# A minibinder for Polynucleobacter methylmalonyl-CoA epimerase

The target was methylmalonyl-CoA epimerase from Polynucleobacter, possibly a single domain of it.

Target sequence: MAKLRHIAIAAENPFETAEFYKKAFAFTEVGRKEFSNPETSYGVFLSDGTISLAILHFGWDQGHGIDFRGIHHLGFVVDDLDGVTQDLESMGANCFEKRPKNTLGYSENKFIGPDKVIFDVVDQPWLGATKD

Starting binder: SDAYNIENLINLLKDLLEAVKKGDEERIADVLYMMTHLQSSMHERAVRAGVDLSPDVKELIKAINELKEAFRNGELTPEMVEELIKKFEAML

This is the structural model for those sequences.
């Protein structure tokens, strides 16, 4: 079973953008990081109880240029992370990052797929999201 | 840990080296794109943990940005990539 459960947005002002989604679609805040210095990213983590919506300001080029704003990457929750990773690689997606298991209670693998779309695959949901 | 980040970057640097040796500009661009997203992953992980980037992670990010600039300017060489592999292997 695979479920789309994560969307990350690159935003100019993630705090203002987060307030828009809270007001428009009743998202709740499940975490945030304030600006601390230009070498780090910052932002707001939202959820609607099913999906994780991360709204981030990136301090430099995050794959699409420094000025990019919009949908940055996707994430899927699966039952069998290793099996799905093997299947995706056989289908032509490249897994270019494998995260240590259970660092934050999940393992996250990162892929480049068709049309250069970046997506994550995990076997436990992001904060605020569900597996089912 | 920083070792995990360094290992993932070294794997991509080895892919980059092979692409640069072959003059495969489409593959070079693809690998650099993946390196930029590895950098994004380091940032997002730090944001989720409520911490700033470590000096070692900042070194990895600086190296990625220098390679991207070199490629954009037509100055990316196998020797530049080999030097970075050696540097980061020594940090493990």
């Amino acid at each position: 079973m695979a479920k789309l459960r994560h969307i990350a947005i690159a935003a100019e002002n993630p705090f203002e953008t987060a307030e828009f989604y809270k007001k428009a679609f009743a998202f709740t805040e499940v975490g945030r990081k304030e600006f601390s210095n230009p070498e780090t990213s910052y932002g707001v983590f939202l959820s609607d109880g099913t999906i994780s919506l991360a709204i981030l300001h990136f301090g430099w080029d995050q794959g699409h240029g420094i000025d990019f704003r919009g949908i940055h990457h996707l994430g899927f929750v699966v039952d069998d992370l290793d099996g799905v990773t093997q299947d995706l690689e056989s289908m032509g997606a490249n897994c270019f990052e494998k995260r240590p298991k259970n660092t934050l209670g999940y393992s996250e693998n990162k892929f480049i797929g068709p049309d250069k779309v970046i997506f994550d695959v995990v076997d436990q949901p992001w904060l605020g999201a569900t597996k089912d | 840990s920083d070792a995990y980040n360094i290992e993932n970057l070294i794997n991509l640097l080895k892919d980059l080296l092979e692409a640069v040796k072959k003059g495969d500009e489409e593959r070079i661009a693809d690998v650099l794109y993946m390196m930029t997203h590895l950098q994004s992953s380091m940032h997002e992980r730090a944001v989720r943990a409520g911490v700033d980037l470590s000096p070692d992670v900042k070194e990895l990010i600086k190296a990625i940005n220098e390679l991207k600039e070199a490629f954009r300017n037509g100055e990316l060489t196998p020797e530049m990539v080999e030097e970075l592999i050696k540097k980061f292997e020594a940090m493990l």

All structures and outcomes here were computed, and none was measured experimentally.

## Helix 1 and the middle of helix 2

The first candidate was Y4A+L38D. Binder Tyr4, on helix 1, rested on target Arg99 and Pro100, and Leu38, on helix 2, lay against target Glu97. Swapped into the starting design, the pair severely impaired predicted binding. No reliable pose emerged. Alanine gave up the ring, and aspartate may have been repelled by Glu97.

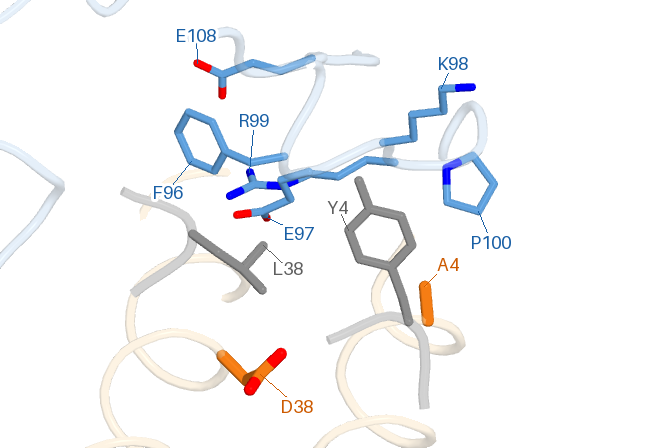
Y4A+L38D near target Glu97, Arg99 and Pro100, with old side chains gray, new ones orange and target residues blue. Dashes in these pictures mark polar contacts in a single prediction; some don't hold up in repeat predictions, and the text doesn't count them.

Y4D+E44R altered Tyr4 again, along with helix 2's Glu44, which touched target Leu56 and hydrogen-bonded to target His73. It underperformed the current lead, still the starting design, in the prediction. Its placement was uncertain, though reversing the charge beside His73 was a plausible cost.

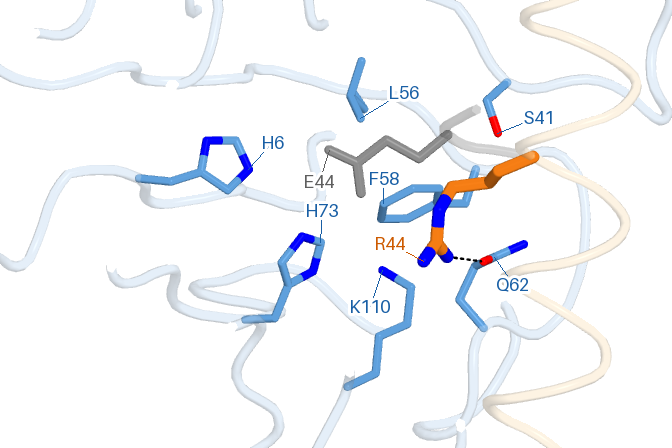
E44R near target His6, Leu56 and His73.

L38V+E44K changed the binder residues lying against target Glu97 and Leu56, respectively. Predicted affinity worsened sharply, and the pose was again unreliable. Both positive replacements for Glu44 had now accompanied losses, but neither was tested alone.

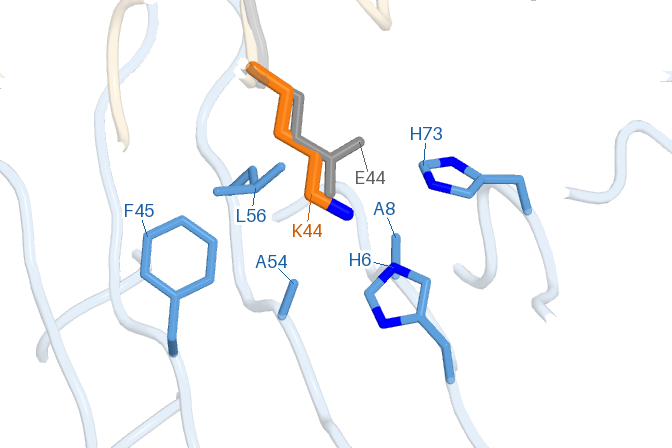
E44K overlaid on the earlier design's pose, near target Phe45, Leu56 and His73.

R45S+A49S followed, both on helix 2. Binder Arg45 formed a salt bridge with target Glu97 but also pressed against the like-charged target Arg99; Ala49 had no steady contact. As modelled, this was a gain for binding, and it became the current lead. Binder Ser45 and Ser41 both hydrogen-bonded to Arg99, while Ser49 stayed free. Relief of repulsion may have helped in this setting, although the two substitutions were not separated.

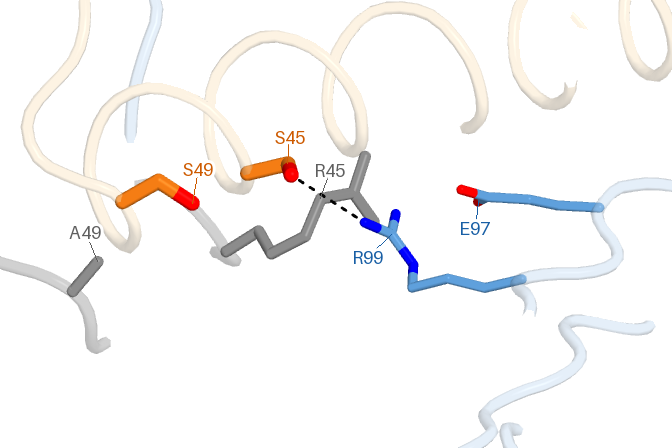
R45S+A49S with target Glu97 and Arg99.

## Around the target's Phe96 and Glu97

In M34Y+S41R, both changes fell on helix 2. Met34 had nestled against target Phe96 and Ile112, and binder Ser41 had hydrogen-bonded to target Glu97 and Arg99 while touching Lys110. With both present, the binder's hold was predicted to loosen greatly. No dependable pose was found. Both replacements were bulkier, and arginine may have clashed with the nearby positive charges.

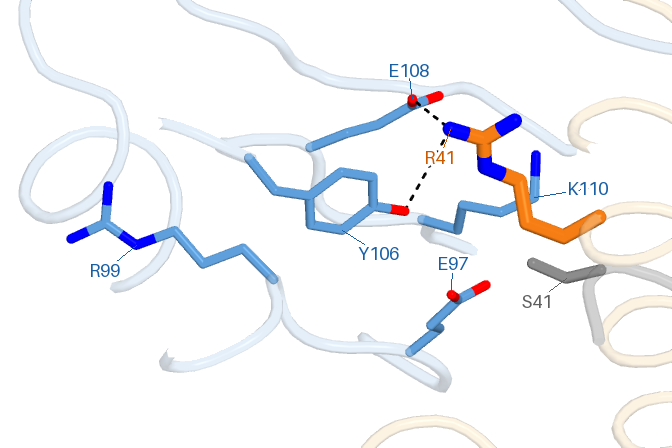
S41R among target Glu97, Arg99 and Lys110.

Next came N8D+D30N. Helix 1's Asn8 touched target Glu97 and hydrogen-bonded to the backbone of target Lys98; helix 2's Asp30 paired with target Lys116. The mutant was expected to bind less avidly than the current lead. Asp8 gained a salt bridge to target Arg99 but sat near the negative Glu97, and Asn30 only grazed Lys116. The new ion pair apparently did not repay those costs.

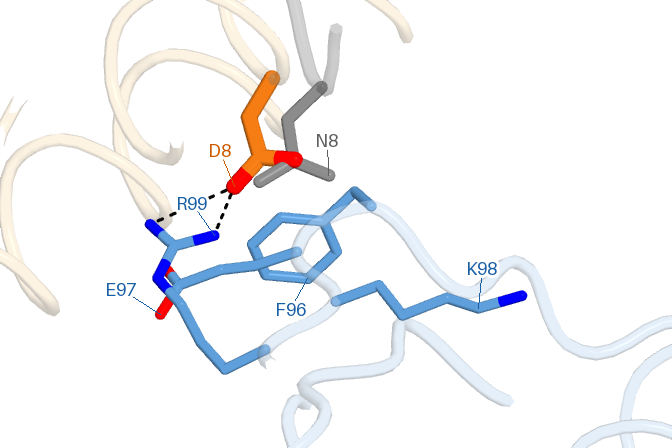
N8D near target Glu97, Lys98 and Arg99.

Y33F+M34V changed Met34 and its neighbor. Binder Tyr33 lay against target Gly63, His64, Ile112 and Ile118, hydrogen-bonding to His64 and the Lys116 backbone. Introduced into the current lead, the pair badly impaired computed binding. The pose was unresolved, but phenylalanine lacks tyrosine's hydrogen-bonding hydroxyl, and valine has less reach than methionine.

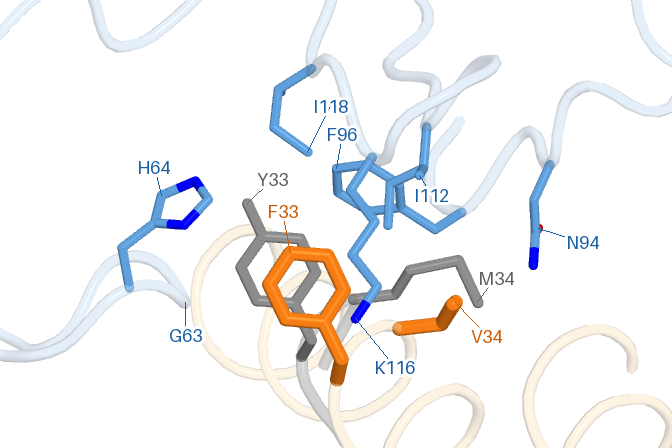
Y33F+M34V near target His64, Phe96, Ile112 and Lys116.

Y4F+M34Y replaced the binder's ring on target Arg99 and Pro100 and its methionine on target Phe96 and Ile112. Its predicted standing was far below the current lead, with no trustworthy pose. Tyr34 had now appeared in two large losses, suggesting that a rigid ring fitted poorly where flexible methionine had sat.

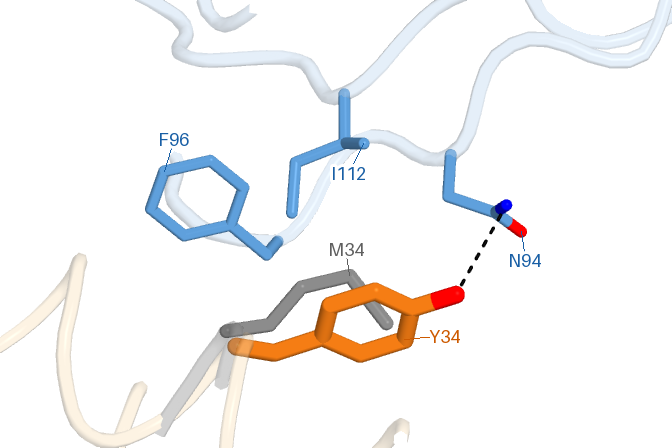
M34Y beside target Asn94, Phe96 and Ile112.

## Along helices 1 and 2

Y4M+V47L combined another replacement of Tyr4 with one at Val47, late in helix 2, which touched target Lys33 and Thr40. Computed affinity fell. Met4 reached target Lys98 and Pro100 instead of Arg99 and Pro100, and Leu47 kept only Lys33. The longer leucine may have fitted less snugly.

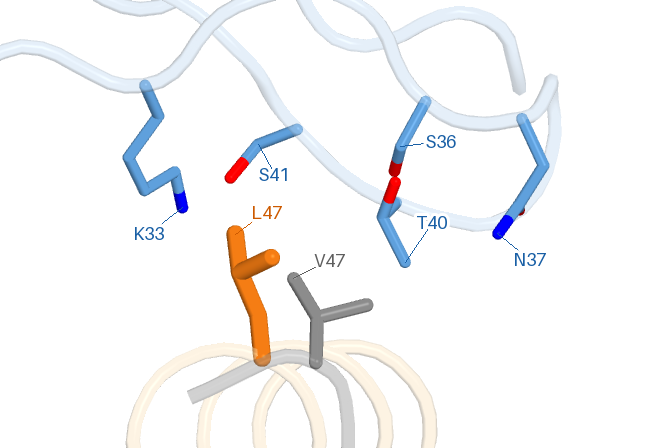
V47L near target Lys33 and Thr40.

D30A+L38W changed the binder's salt-bridge partner for target Lys116 and its leucine against target Glu97. I read the prediction as a heavy loss for binding. No clear pose remained to inspect, but alanine could not pair with lysine, and tryptophan may have been too large.

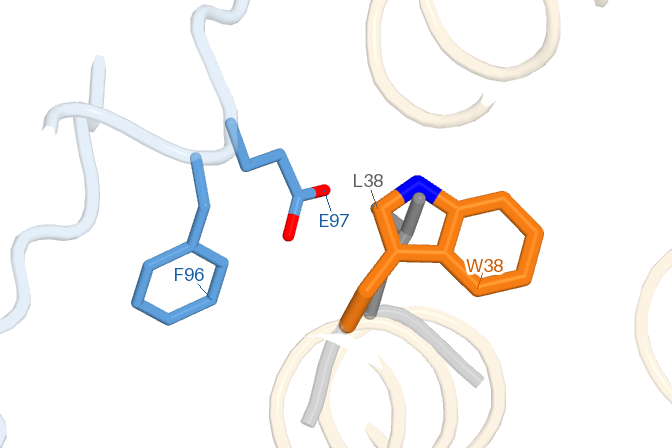
L38W beside target Phe96 and Glu97.

Y4L+E44W again replaced binder Tyr4, on target Arg99 and Pro100, along with Glu44, which in the current lead paired with target Lys33 and hydrogen-bonded to target Ser41. With these substitutions, the modelled grip slackened drastically. The pose was doubtful; tryptophan could not have supplied the charge for that salt bridge.

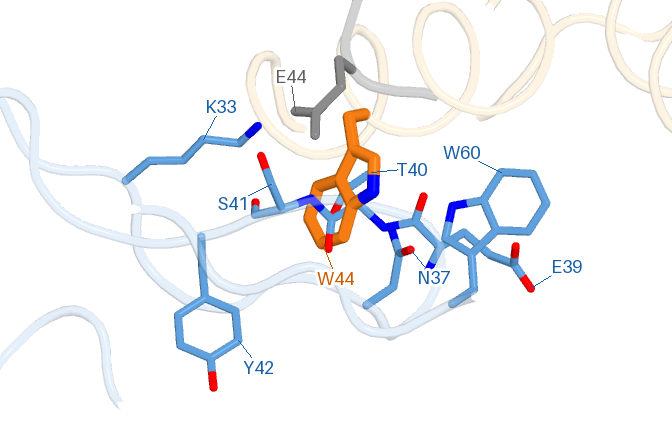
E44W overlaid on the earlier design's pose, near target Lys33 and Ser41.

N8H+L12F altered two helix 1 residues: Asn8, beside target Glu97 and Lys98, and Leu12, on target Phe96. This mutant was expected to bind far less avidly than the current lead. It could not be placed reliably, perhaps because two rings crowded the target's strand.

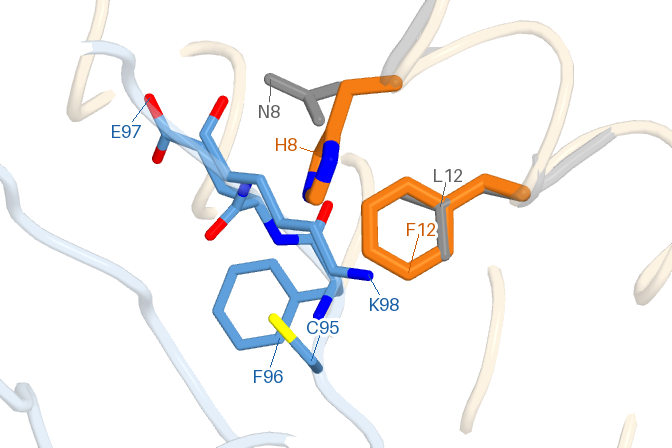
N8H+L12F overlaid on the earlier design's pose, along target Phe96, Glu97 and Lys98.

## Near the target's Phe58 and Trp60

L12A+S40D changed binder Leu12, on target Phe96, and helix 2's Ser40, which touched target Trp60 and hydrogen-bonded to target Gln62. Placed in the current lead, the pair impaired predicted binding. Ala12 lost steady contact, while Asp40 met target Phe58 and hydrogen-bonded to target Trp60 and His72. Lost hydrophobic packing, or the cost of burying a charge, may have outweighed those bonds.

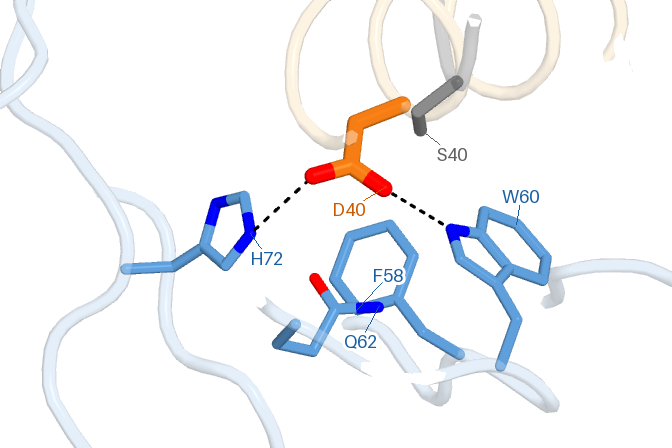
S40D among target Phe58, Trp60, Gln62 and His72.

L12I+H43L revisited Leu12, against target Phe96, and changed helix 2's His43, which lay on target Glu39 and Thr40. It outperformed the current lead in the prediction and replaced it. Ile12 kept Phe96, while Leu43 settled against target Phe58 and Trp60, and binder Arg48 regained an earlier contact with target Phe45. A nonpolar side chain meeting aromatic rings was a plausible benefit, though Ile12 may have contributed.

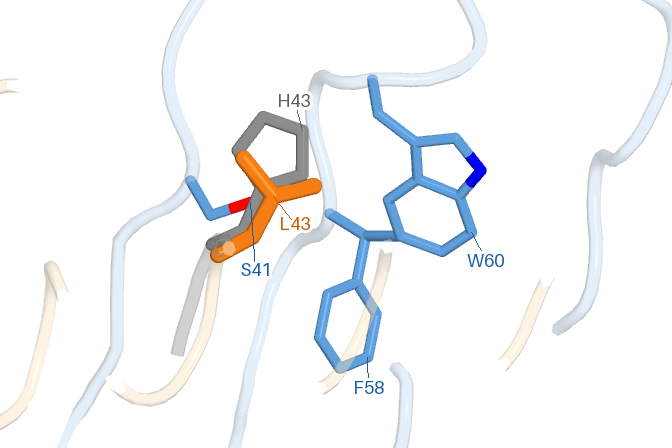
H43L near target Ser41, Phe58 and Trp60, with the old binder overlaid on the new pose.

In Y4D+L53F, binder Tyr4 had been hydrogen-bonding to target Arg99 and resting on it and Pro100, while Leu53, in the loop after helix 2, had no steady contact. Predicted affinity improved, making this the current lead. Asp4 only brushed its old partners, but Phe53 lay against target Trp60. That aromatic contact seemed the likelier benefit. Tyr4 was evidently dispensable here, which cast suspicion on its partner substitutions in earlier losses.

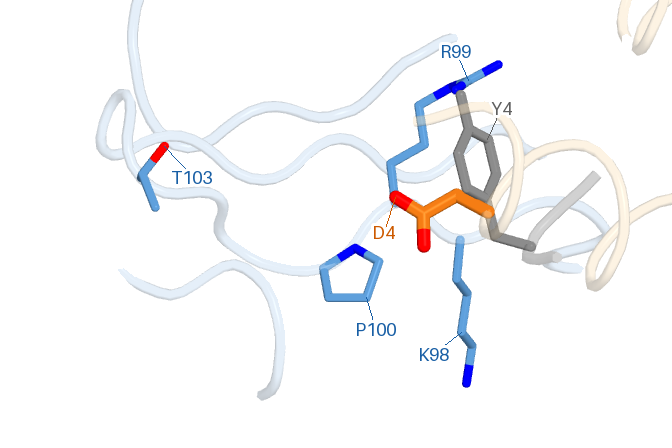
Y4D near target Arg99 and Pro100.

## Helix 2, its neighbor and the following loop

I12L+S45R restored two starting residues. Binder Ile12 touched target Phe96, and Ser45 by now had no steady contact. In the model this made essentially no difference to binding, so the current lead stayed. Leu12 kept Phe96. Arg45 again approached target Arg99, but also paired with target Glu108 and hydrogen-bonded to target Tyr106. Attraction and repulsion may have cancelled, so arginine here was not always a liability.

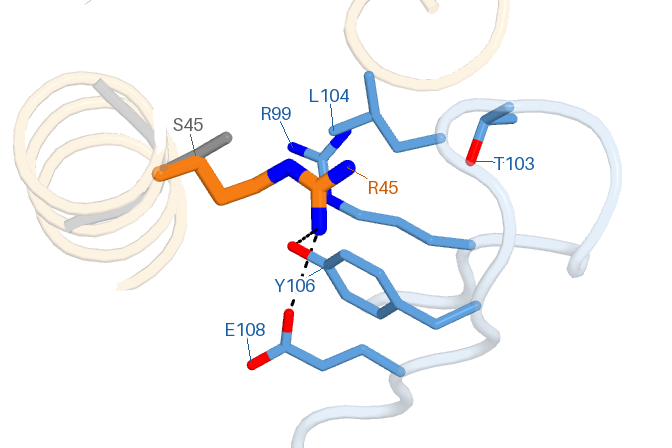
S45R among target Arg99, Leu104, Tyr106 and Glu108.

Y33N+L43K replaced binder Tyr33, anchored at target His64, Ile112, Lys116 and Ile118, and Leu43, now against target Ser41, Leu56 and Phe58. Given both changes, the hold was predicted to weaken greatly. No credible pose emerged. Asparagine removed the ring, and lysine probably put a charge against a largely nonpolar patch.

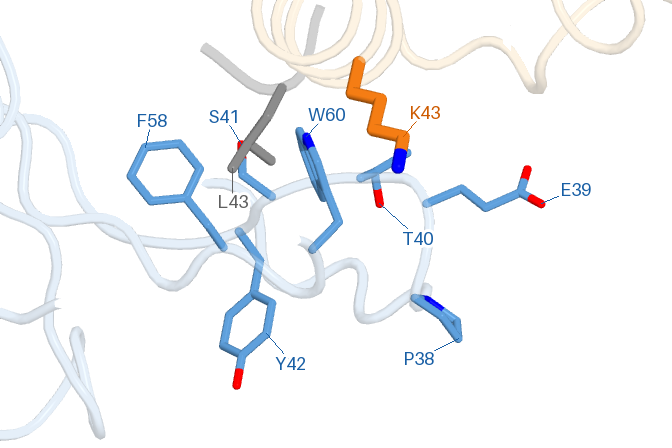
L43K near target Ser41, Phe58 and Trp60.

E7K+F53L changed helix 1's Glu7, which had no steady contact, and the loop's Phe53, on target Trp60. The mutant was expected to bind less avidly than the current lead. Lys7 stayed free, while Leu53 left Trp60 for target Phe35. This supported a role for the aromatic pairing, although the charge reversal could also have mattered.

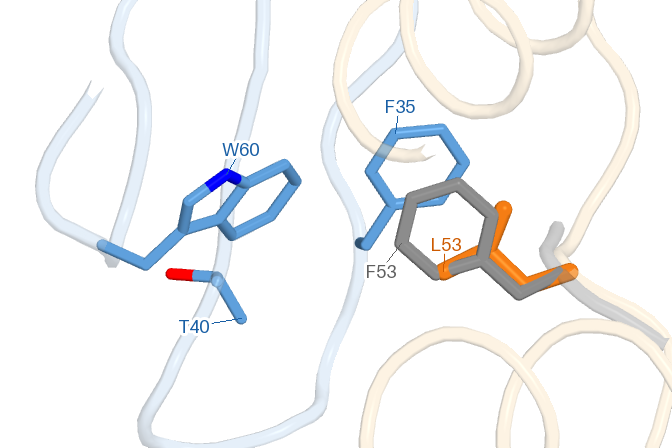
F53L near target Phe35, Thr40 and Trp60.

## The interface as a whole

The best design carried Y4D+L12I+H43L+R45S+A49S+L53F. It was predicted to bind far better than the start, with a confidently modelled interface.

Final binder: SDADNIENLINILKDLLEAVKKGDEERIADVLYMMTHLQSSMLESAVRSGVDFSPDVKELIKAINELKEAFRNGELTPEMVEELIKKFEAML

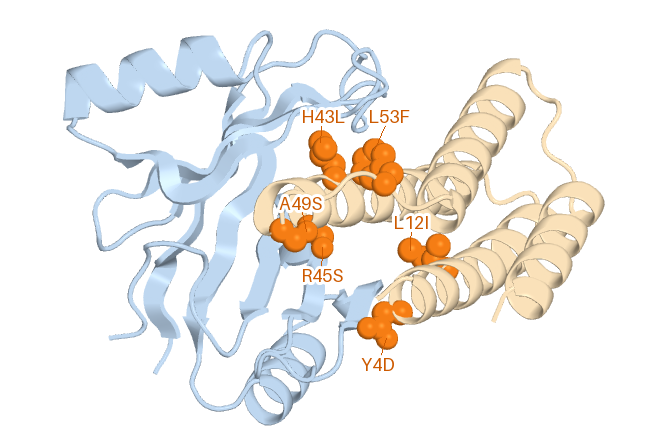
The final complex, with the target pale blue, the binder pale orange and side chains differing from the start as orange spheres.

Every candidate changed two positions, so single-residue preferences remained inferences. The predictions favored a binder whose helix 2 carried most of the interface. Tyr33 supplied a ring and hydrogen bonds near target His64 and Ile118. Flexible Met34, Leu38 and helix 1's leucine or isoleucine at position 12 covered target Phe96. Nonpolar Leu43 met target Leu56 and Phe58, compact Val47 met target Phe45, and aromatic Phe53 met target Trp60.

Among polar binder residues, the models favored Asp30 opposite target Lys116, neutral Asn8 and small Ser41 beside target Glu97, and Glu44, which finally hydrogen-bonded to target His6 and His73. Positions 4 and 45 were more tolerant. The changes to avoid, by these predictions, were added bulk at 8, 12, 34, 38 or 41, positive charge at 43 or 44, negative charge beside target Glu97, and loss of Tyr33 or the Asp30 salt bridge.